Biochemist: What surface does this nanobody cover on its target, a YCII-related protein from Alphaproteobacteria?

The target sequence is MHYALLIHEPEAESYPEGEASPSWHAILDAHGQYGMQMGEAGVFVGGAGLKSATTATTVRVTPSGRTVHDGPFAETREQLGGLYMIDVPDLDAAIDWAKRLPIARNGSIEIRPMLPPPPQG

The starting nanobody is QVKLEESGGGLVQAGGSLRLSCAASERIDETASVAWFRQAPGAEREFVAVINLFFGLIYYADSVKGRFTISRDNAKVTVYLQMNNLKREDTAVYFCAVAGPGGFSSKEEKYDYWGQGTQVTVSS

Modelled complex:
Amino acid sequence: MHYALLIHEPEAESYPEGEASPSWHAILDAHGQYGMQMGEAGVFVGGAGLKSATTATTVRVTPSGRTVHDGPFAETREQLGGLYMIDVPDLDAAIDWAKRLPIARNGSIEIRPMLPPPPQG
Amino acid sequence: QVKLEESGGGLVQAGGSLRLSCAASERIDETASVAWFRQAPGAEREFVAVINLFFGLIYYADSVKGRFTISRDNAKVTVYLQMNNLKREDTAVYFCAVAGPGGFSSKEEKYDYWGQGTQVTVSS
Repeated sequence: MHYALLIHEPEAESYPEGEASPSWHAILDAHGQYGMQMGEAGVFVGGAGLKSATTATTVRVTPSGRTVHDGPFAETREQLGGLYMIDVPDLDAAIDWAKRLPIARNGSIEIRPMLPPPPQG
Repeated sequence: QVKLEESGGGLVQAGGSLRLSCAASERIDETASVAWFRQAPGAEREFVAVINLFFGLIYYADSVKGRFTISRDNAKVTVYLQMNNLKREDTAVYFCAVAGPGGFSSKEEKYDYWGQGTQVTVSS
């Protein structure tokens, strides 16, 4: 069963100097170790870290057309900072992996079942 | 068929630096992981470092962490291993290897393509 682990963090609070913050370097190193643990267990499908939400660009589709705005899709307390895609037996296993996921204080991990992969031909 | 070619090995004094390169003969799948392994005389091949080319995840063996840096070029066809503060125990043949998606691992059996190796010799 494939799950997405969506990482939400309060960016400004967690990384006050952005990618220059010591906390950024520490969390990035922890993610390398976490990714290795998933790879060794055979559950790693993929994952990515995202740049700050301040670098986002949003295209909105409205009845009158498409518009482009600087910034993320919404202003929120937590920002999407990255994701993992994992292959585990069930939700309980996905929760166990999410509990070990490196994340900033006051962050959250949203676990979402993925659509099944295409049929193999 | 992807072929891998390591370069940059040689003789260096302890405390010195070398930069190894792993060049692919063809484009490597952007979801691939590229690792460095090494084999000292009379020893088993051991893991050194790995980078996932698309996701940017990096992991180092404890013995090299803080001294070695794995990186890639913007074209994603060459992976580097910068080796600083070299020690005699770093003397080995260094191999690069490529694994497909989901192959981010320290286990050599996960790697499908291997280079021929480049000798690194650290003298006292």

Structural biologist: It covers a helical face running from D29 to E40, the loop residue F44, and a strand through G46, G47 and A48. Numbering is sequential along each chain, with no antibody scheme. Every structure and outcome here comes from computation, and none from measurement.

Biochemist: The first round swaps the binder's S106G in CDR3. The serine rests against the target's M36 and hydrogen-bonds to E40. What happens?

Structural biologist: Predicted binding is essentially unchanged, so the start remains the running best. Glycine keeps a backbone hydrogen bond to E40, while the binder's F47 meets M36 and its K107 forms a salt bridge with E40. These may offset the lost side chain.

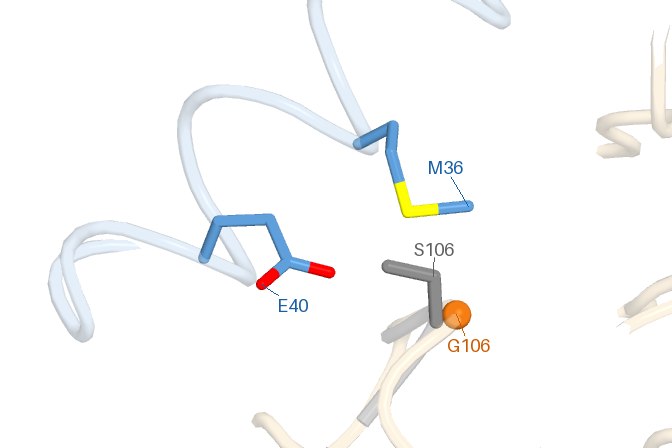
S106G with target M36 and E40, showing the old side chain in gray, the new in orange and target residues in blue. These views use one predicted model apiece and draw its polar contacts as dashes; the description keeps to bonds found in a majority of the models.

Biochemist: What about F104W? This CDR3 ring lies against the target's G35, M36 and F44.

Structural biologist: Predicted affinity decreases, and the complex has no reliable pose. Target G35 has no side chain, leaving room for a ring against the helix, but tryptophan may be too large for that space.

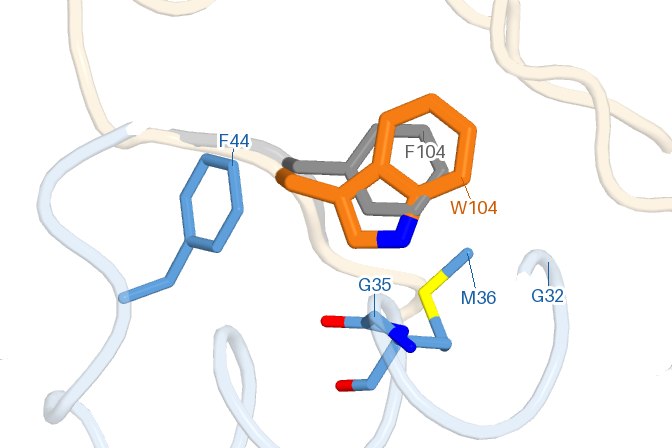
F104W with target G32, G35, M36 and F44.

Biochemist: And G102F, where the CDR3 glycine only grazes the target's F44 and V45?

Structural biologist: That is predicted to weaken binding. The placement is uncertain, so I can only suggest that the ring crowds the target or disturbs a loop shape that needs glycine.

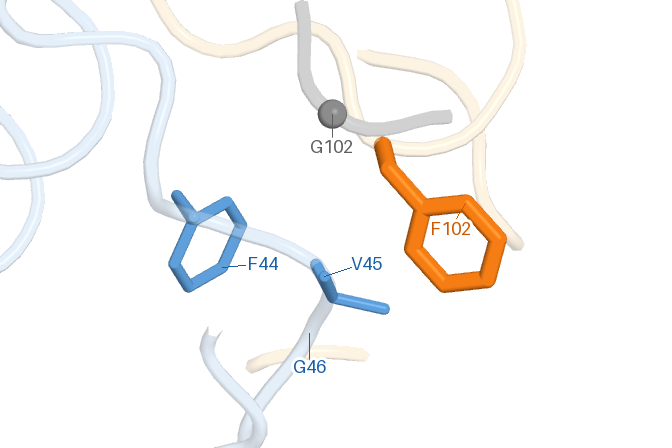
G102F laid onto the earlier design's pose, with target F44, V45 and G46.

Biochemist: In CDR2, L57 leans on the target's F44. How does L57G fare?

Structural biologist: Predicted binding is weaker, with no trustworthy pose. Removing the leucine probably leaves a gap in the hydrophobic packing.

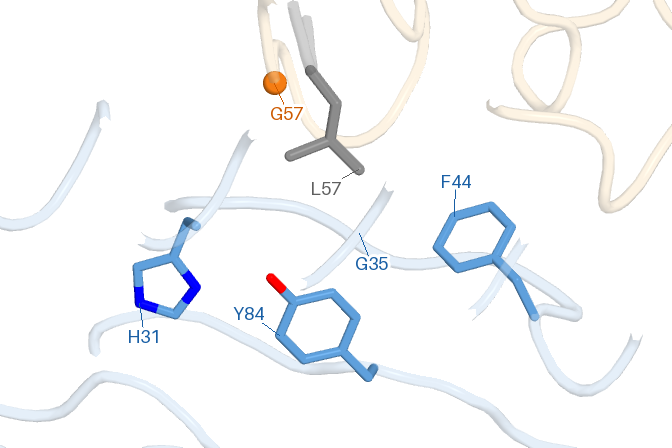
L57G with target H31, G35, F44 and Y84.

Biochemist: Next come F55Y and S105P. F55 covers the target's G46, G47 and A48, and S105 brushes M36 and E40.

Structural biologist: The pair is predicted to weaken binding, and the pose becomes doubtful. The added hydroxyl may lack a partner, or proline may constrain CDR3, but I can't separate them.

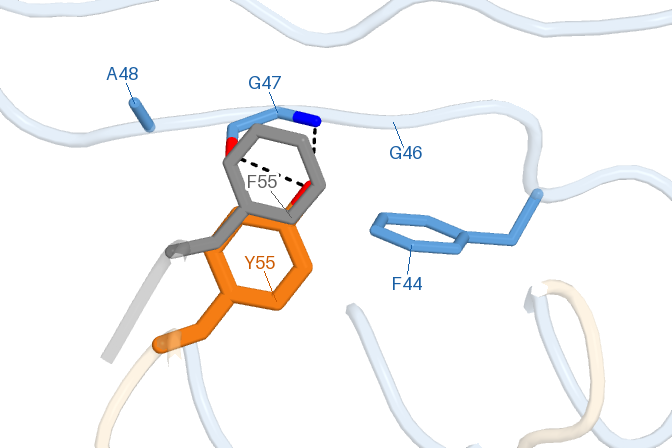
F55Y with target F44, G46, G47 and A48.

Biochemist: What about Y59F with S105G? The CDR2 tyrosine sits against the target's Q33 and M36, beside the serine's light contact.

Structural biologist: Predicted affinity decreases, without a dependable pose. One swap removes a hydroxyl and the other could loosen CDR3, but no contacts tell us which matters.

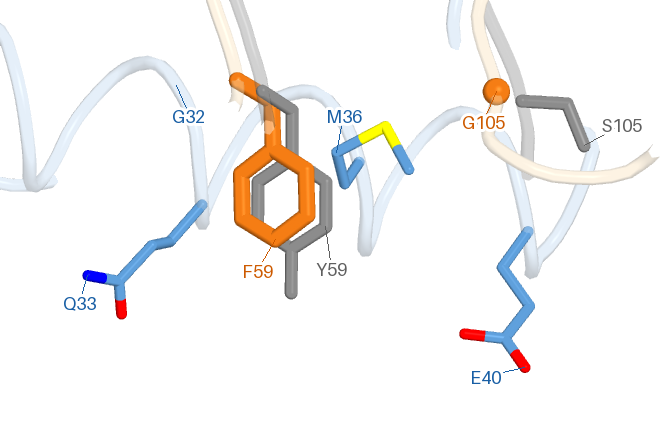
Y59F and S105G with target G32, Q33, M36 and E40.

Biochemist: Suppose F55I, at the target strand, accompanies F104W, at the helix.

Structural biologist: Predicted binding is weaker, and the placement is unresolved. F104W does that alone, so this says little about isoleucine.

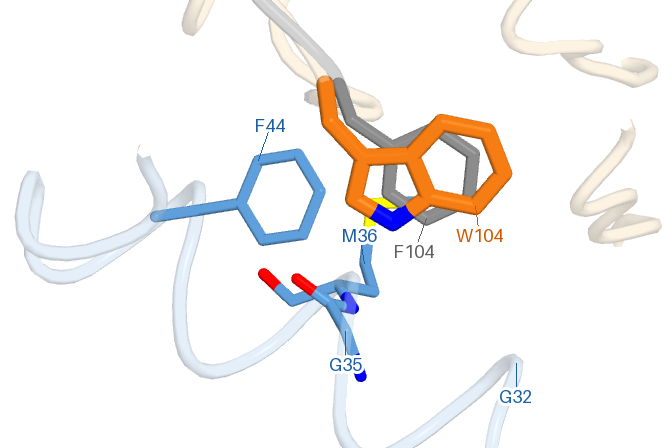
F104W with target G32, G35, M36 and F44.

Biochemist: Y59D and F104L replace two rings that both touch the target's M36. What follows?

Structural biologist: Together they are predicted to weaken binding, with no convincing pose. Aspartate puts charge near a nonpolar methionine and leucine lacks a flat face, so either could contribute.

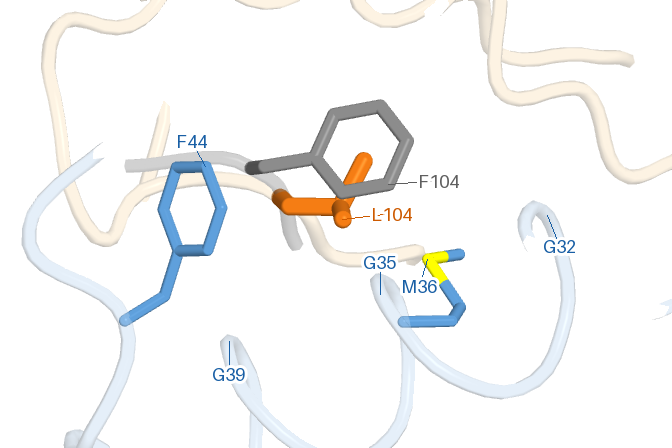
F104L with target G32, G35, M36, G39 and F44.

Biochemist: And L57N with S105L, changing the contact on target F44 and the light one on M36 and E40?

Structural biologist: Predicted affinity decreases, and the pose is unreliable. A polar asparagine may suit the hydrophobic site poorly, though S105L isn't cleared.

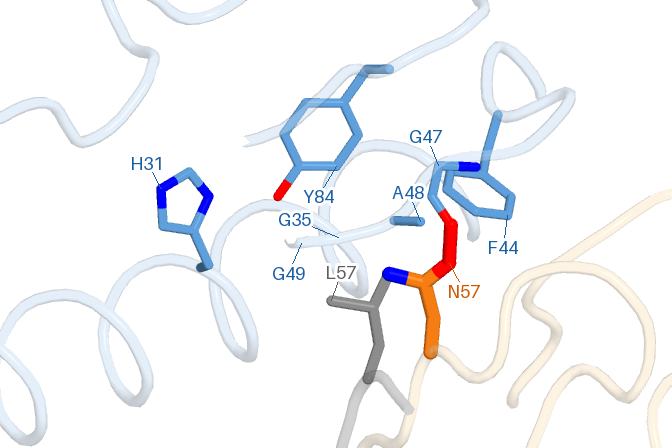
L57N with target H31, G35, F44, G47, A48, G49 and Y84.

Biochemist: G102W and F104I alter two CDR3 residues that meet the target's F44. How do they do?

Structural biologist: Predicted binding is weaker, with the arrangement in doubt. Bulk at 102 could be the trouble, as with G102F, but the loss of the 104 ring could be too.

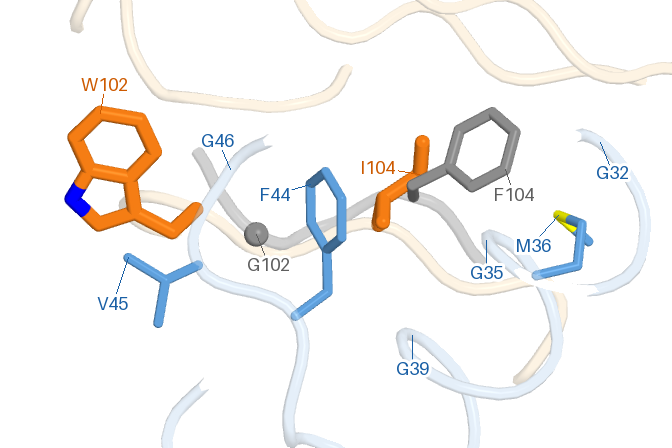
F104I and G102W with target G32, G35, M36, G39, F44, V45 and G46.

Biochemist: What does F104R do alone, at that patch of target G35, M36 and F44?

Structural biologist: It is predicted to weaken binding and yields no firm pose. Burying a charge against this nonpolar patch is probably costly.

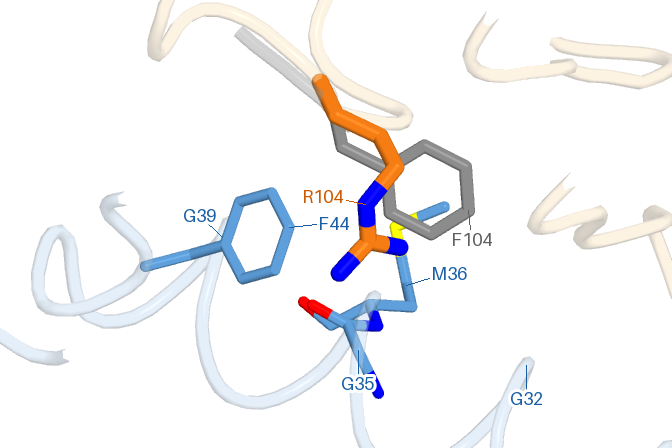
F104R laid onto the earlier design's pose, with target G32, G35, M36, G39 and F44.

Biochemist: Now F104L joins S105D, changing the same ring and the serine near the target's E40.

Structural biologist: Predicted affinity decreases, again without a settled pose. Aspartate might repel E40, and leucine might fill the ring's space poorly. The start is still the running best.

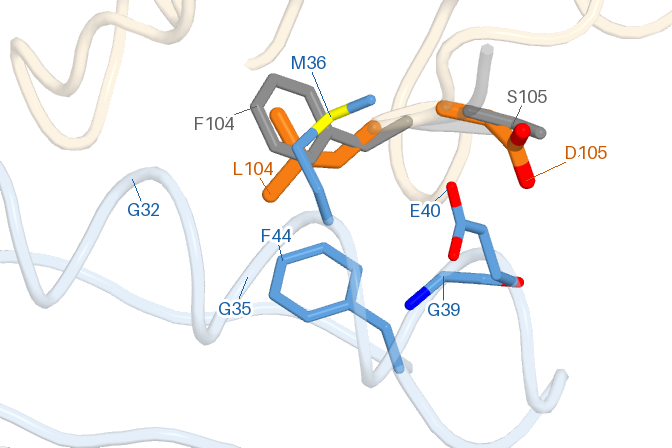
F104L and S105D with target G32, G35, M36, G39, E40 and F44.

Biochemist: What about Y59G, removing the side chain that lies on the target's Q33 and M36?

Structural biologist: Predicted binding is stronger, making this the running best. Glycine only skims target G32 and M36, but the binder's F47 and V50 now pack against M36, and its Y60 backbone hydrogen-bonds to Q33. Binder S106 loses its packing on M36. The vacated space seems to let neighbouring residues reach the helix.

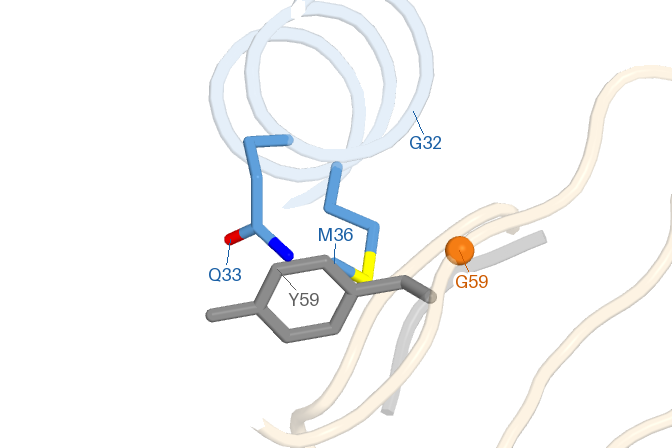
Y59G with target G32, Q33 and M36.

Biochemist: On that design come F55M and L57I. Here F55 touches the target's G46, G47, A48 and M85, and L57 touches H31 and F44.

Structural biologist: Predicted affinity increases, and both swaps enter the running best. M55 contacts target F44, G47, A48 and Y84, while I57 contacts H31, G32 and Y84. A flexible methionine and a branched isoleucine may fit better between strand and helix, though neither earns the credit alone.

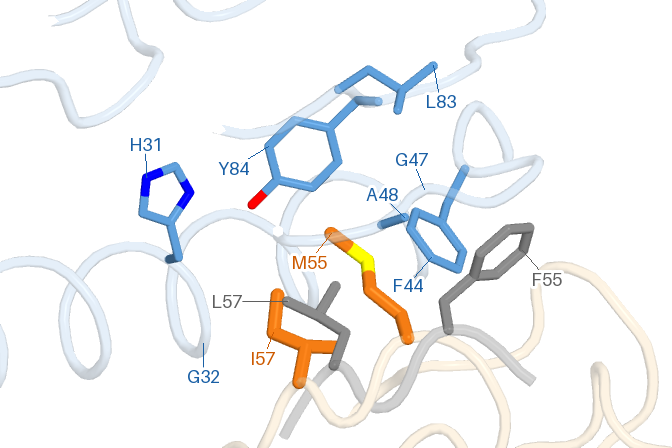
F55M and L57I with target H31, G32, F44, G47, A48, L83 and Y84.

Biochemist: Then F54Y and K110T? F54 in CDR2 just reaches the target's G47, and K110 rests against E40.

Structural biologist: They are predicted to weaken binding, so neither is kept. Y54 only grazes target G47 and A48, and T110 has no lasting contact. Binder K107 gains a hydrogen bond to E40's backbone, but Y60 loses its bond to Q33, and K65 its packing on D29. Those losses, or removing a positive charge near E40, may explain it.

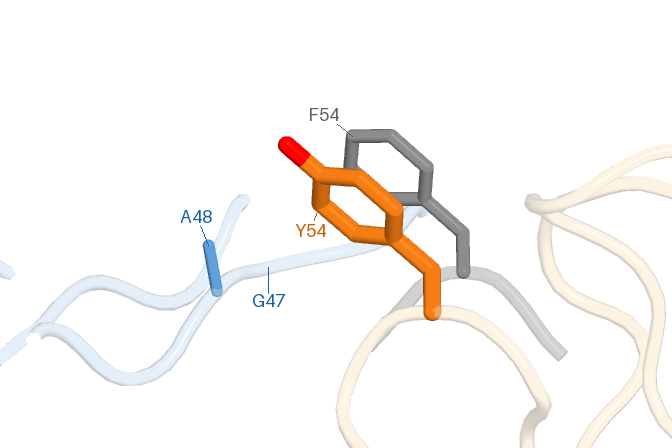
F54Y with target G47 and A48.

Biochemist: What about F54S with G59Y? F54 has that faint contact with target G47, and G59 skims G32 and M36.

Structural biologist: Predicted binding is much stronger, giving a new running best. S54 hydrogen-bonds to the backbone of target G47 and makes a backbone-to-backbone bond with G49. The restored Y59 lies on Q33 and M36, while the contacts gained by binder F47, V50 and Y60 disappear. A small polar residue plausibly lets CDR2 pair with the exposed strand, but the two swaps aren't tested separately on this design.

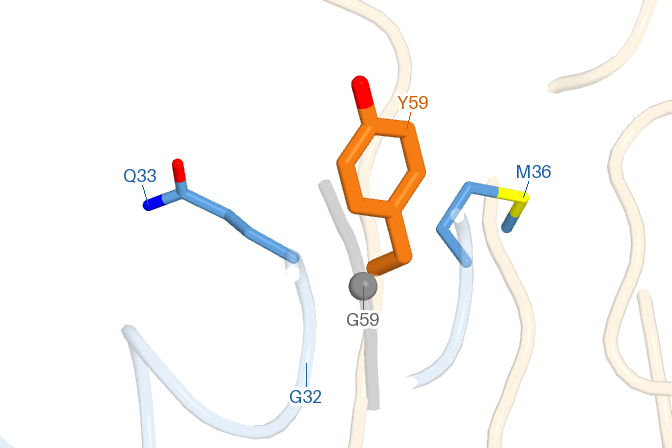
G59Y with target G32, Q33 and M36.

Biochemist: Which design is best overall?

Structural biologist: That one, with a confidently modelled interface and far stronger predicted binding than the start. It carries F54S, F55M and L57I, with tyrosine back at 59.

Its sequence is QVKLEESGGGLVQAGGSLRLSCAASERIDETASVAWFRQAPGAEREFVAVINLSMGIIYYADSVKGRFTISRDNAKVTVYLQMNNLKREDTAVYFCAVAGPGGFSSKEEKYDYWGQGTQVTVSS

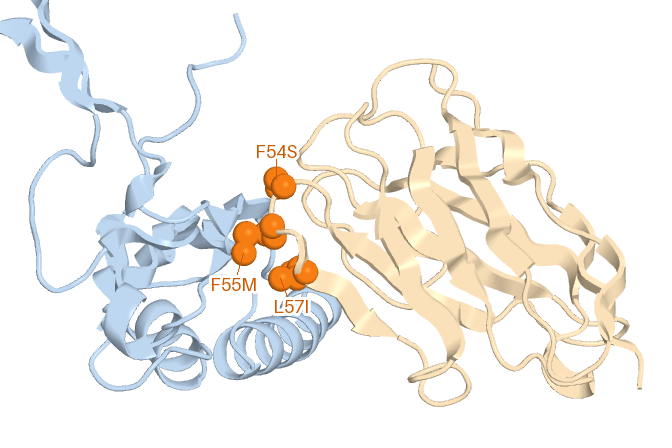
The whole final complex, with the target pale blue, the binder pale orange and side chains that differ from the start as orange spheres.

Biochemist: So what does this target want from a binder?

Structural biologist: The predictions favor hydrophobic packing bordered by a few polar bonds. At the target strand, they favor a small hydrogen-bonding serine at binder 54 and methionine at 55, against G47, A48 and Y84. Nearby, binder N52 meets target F44, and the nonpolar I57 meets H31.

Along the helix, they favor phenylalanine at binder 104, on target G35, M36 and F44, with the framework's K65 forming a salt bridge to D29. Binder 59 depends on context: glycine improves predicted binding in the starting design, yet the best design has tyrosine on Q33 and M36.

They argue against tryptophan or arginine at 104, a bulky ring at 102, and stripping the side chain from 57. Swaps at 105 appear only in pairs with weaker predicted binding, so that position's own preference remains uncertain.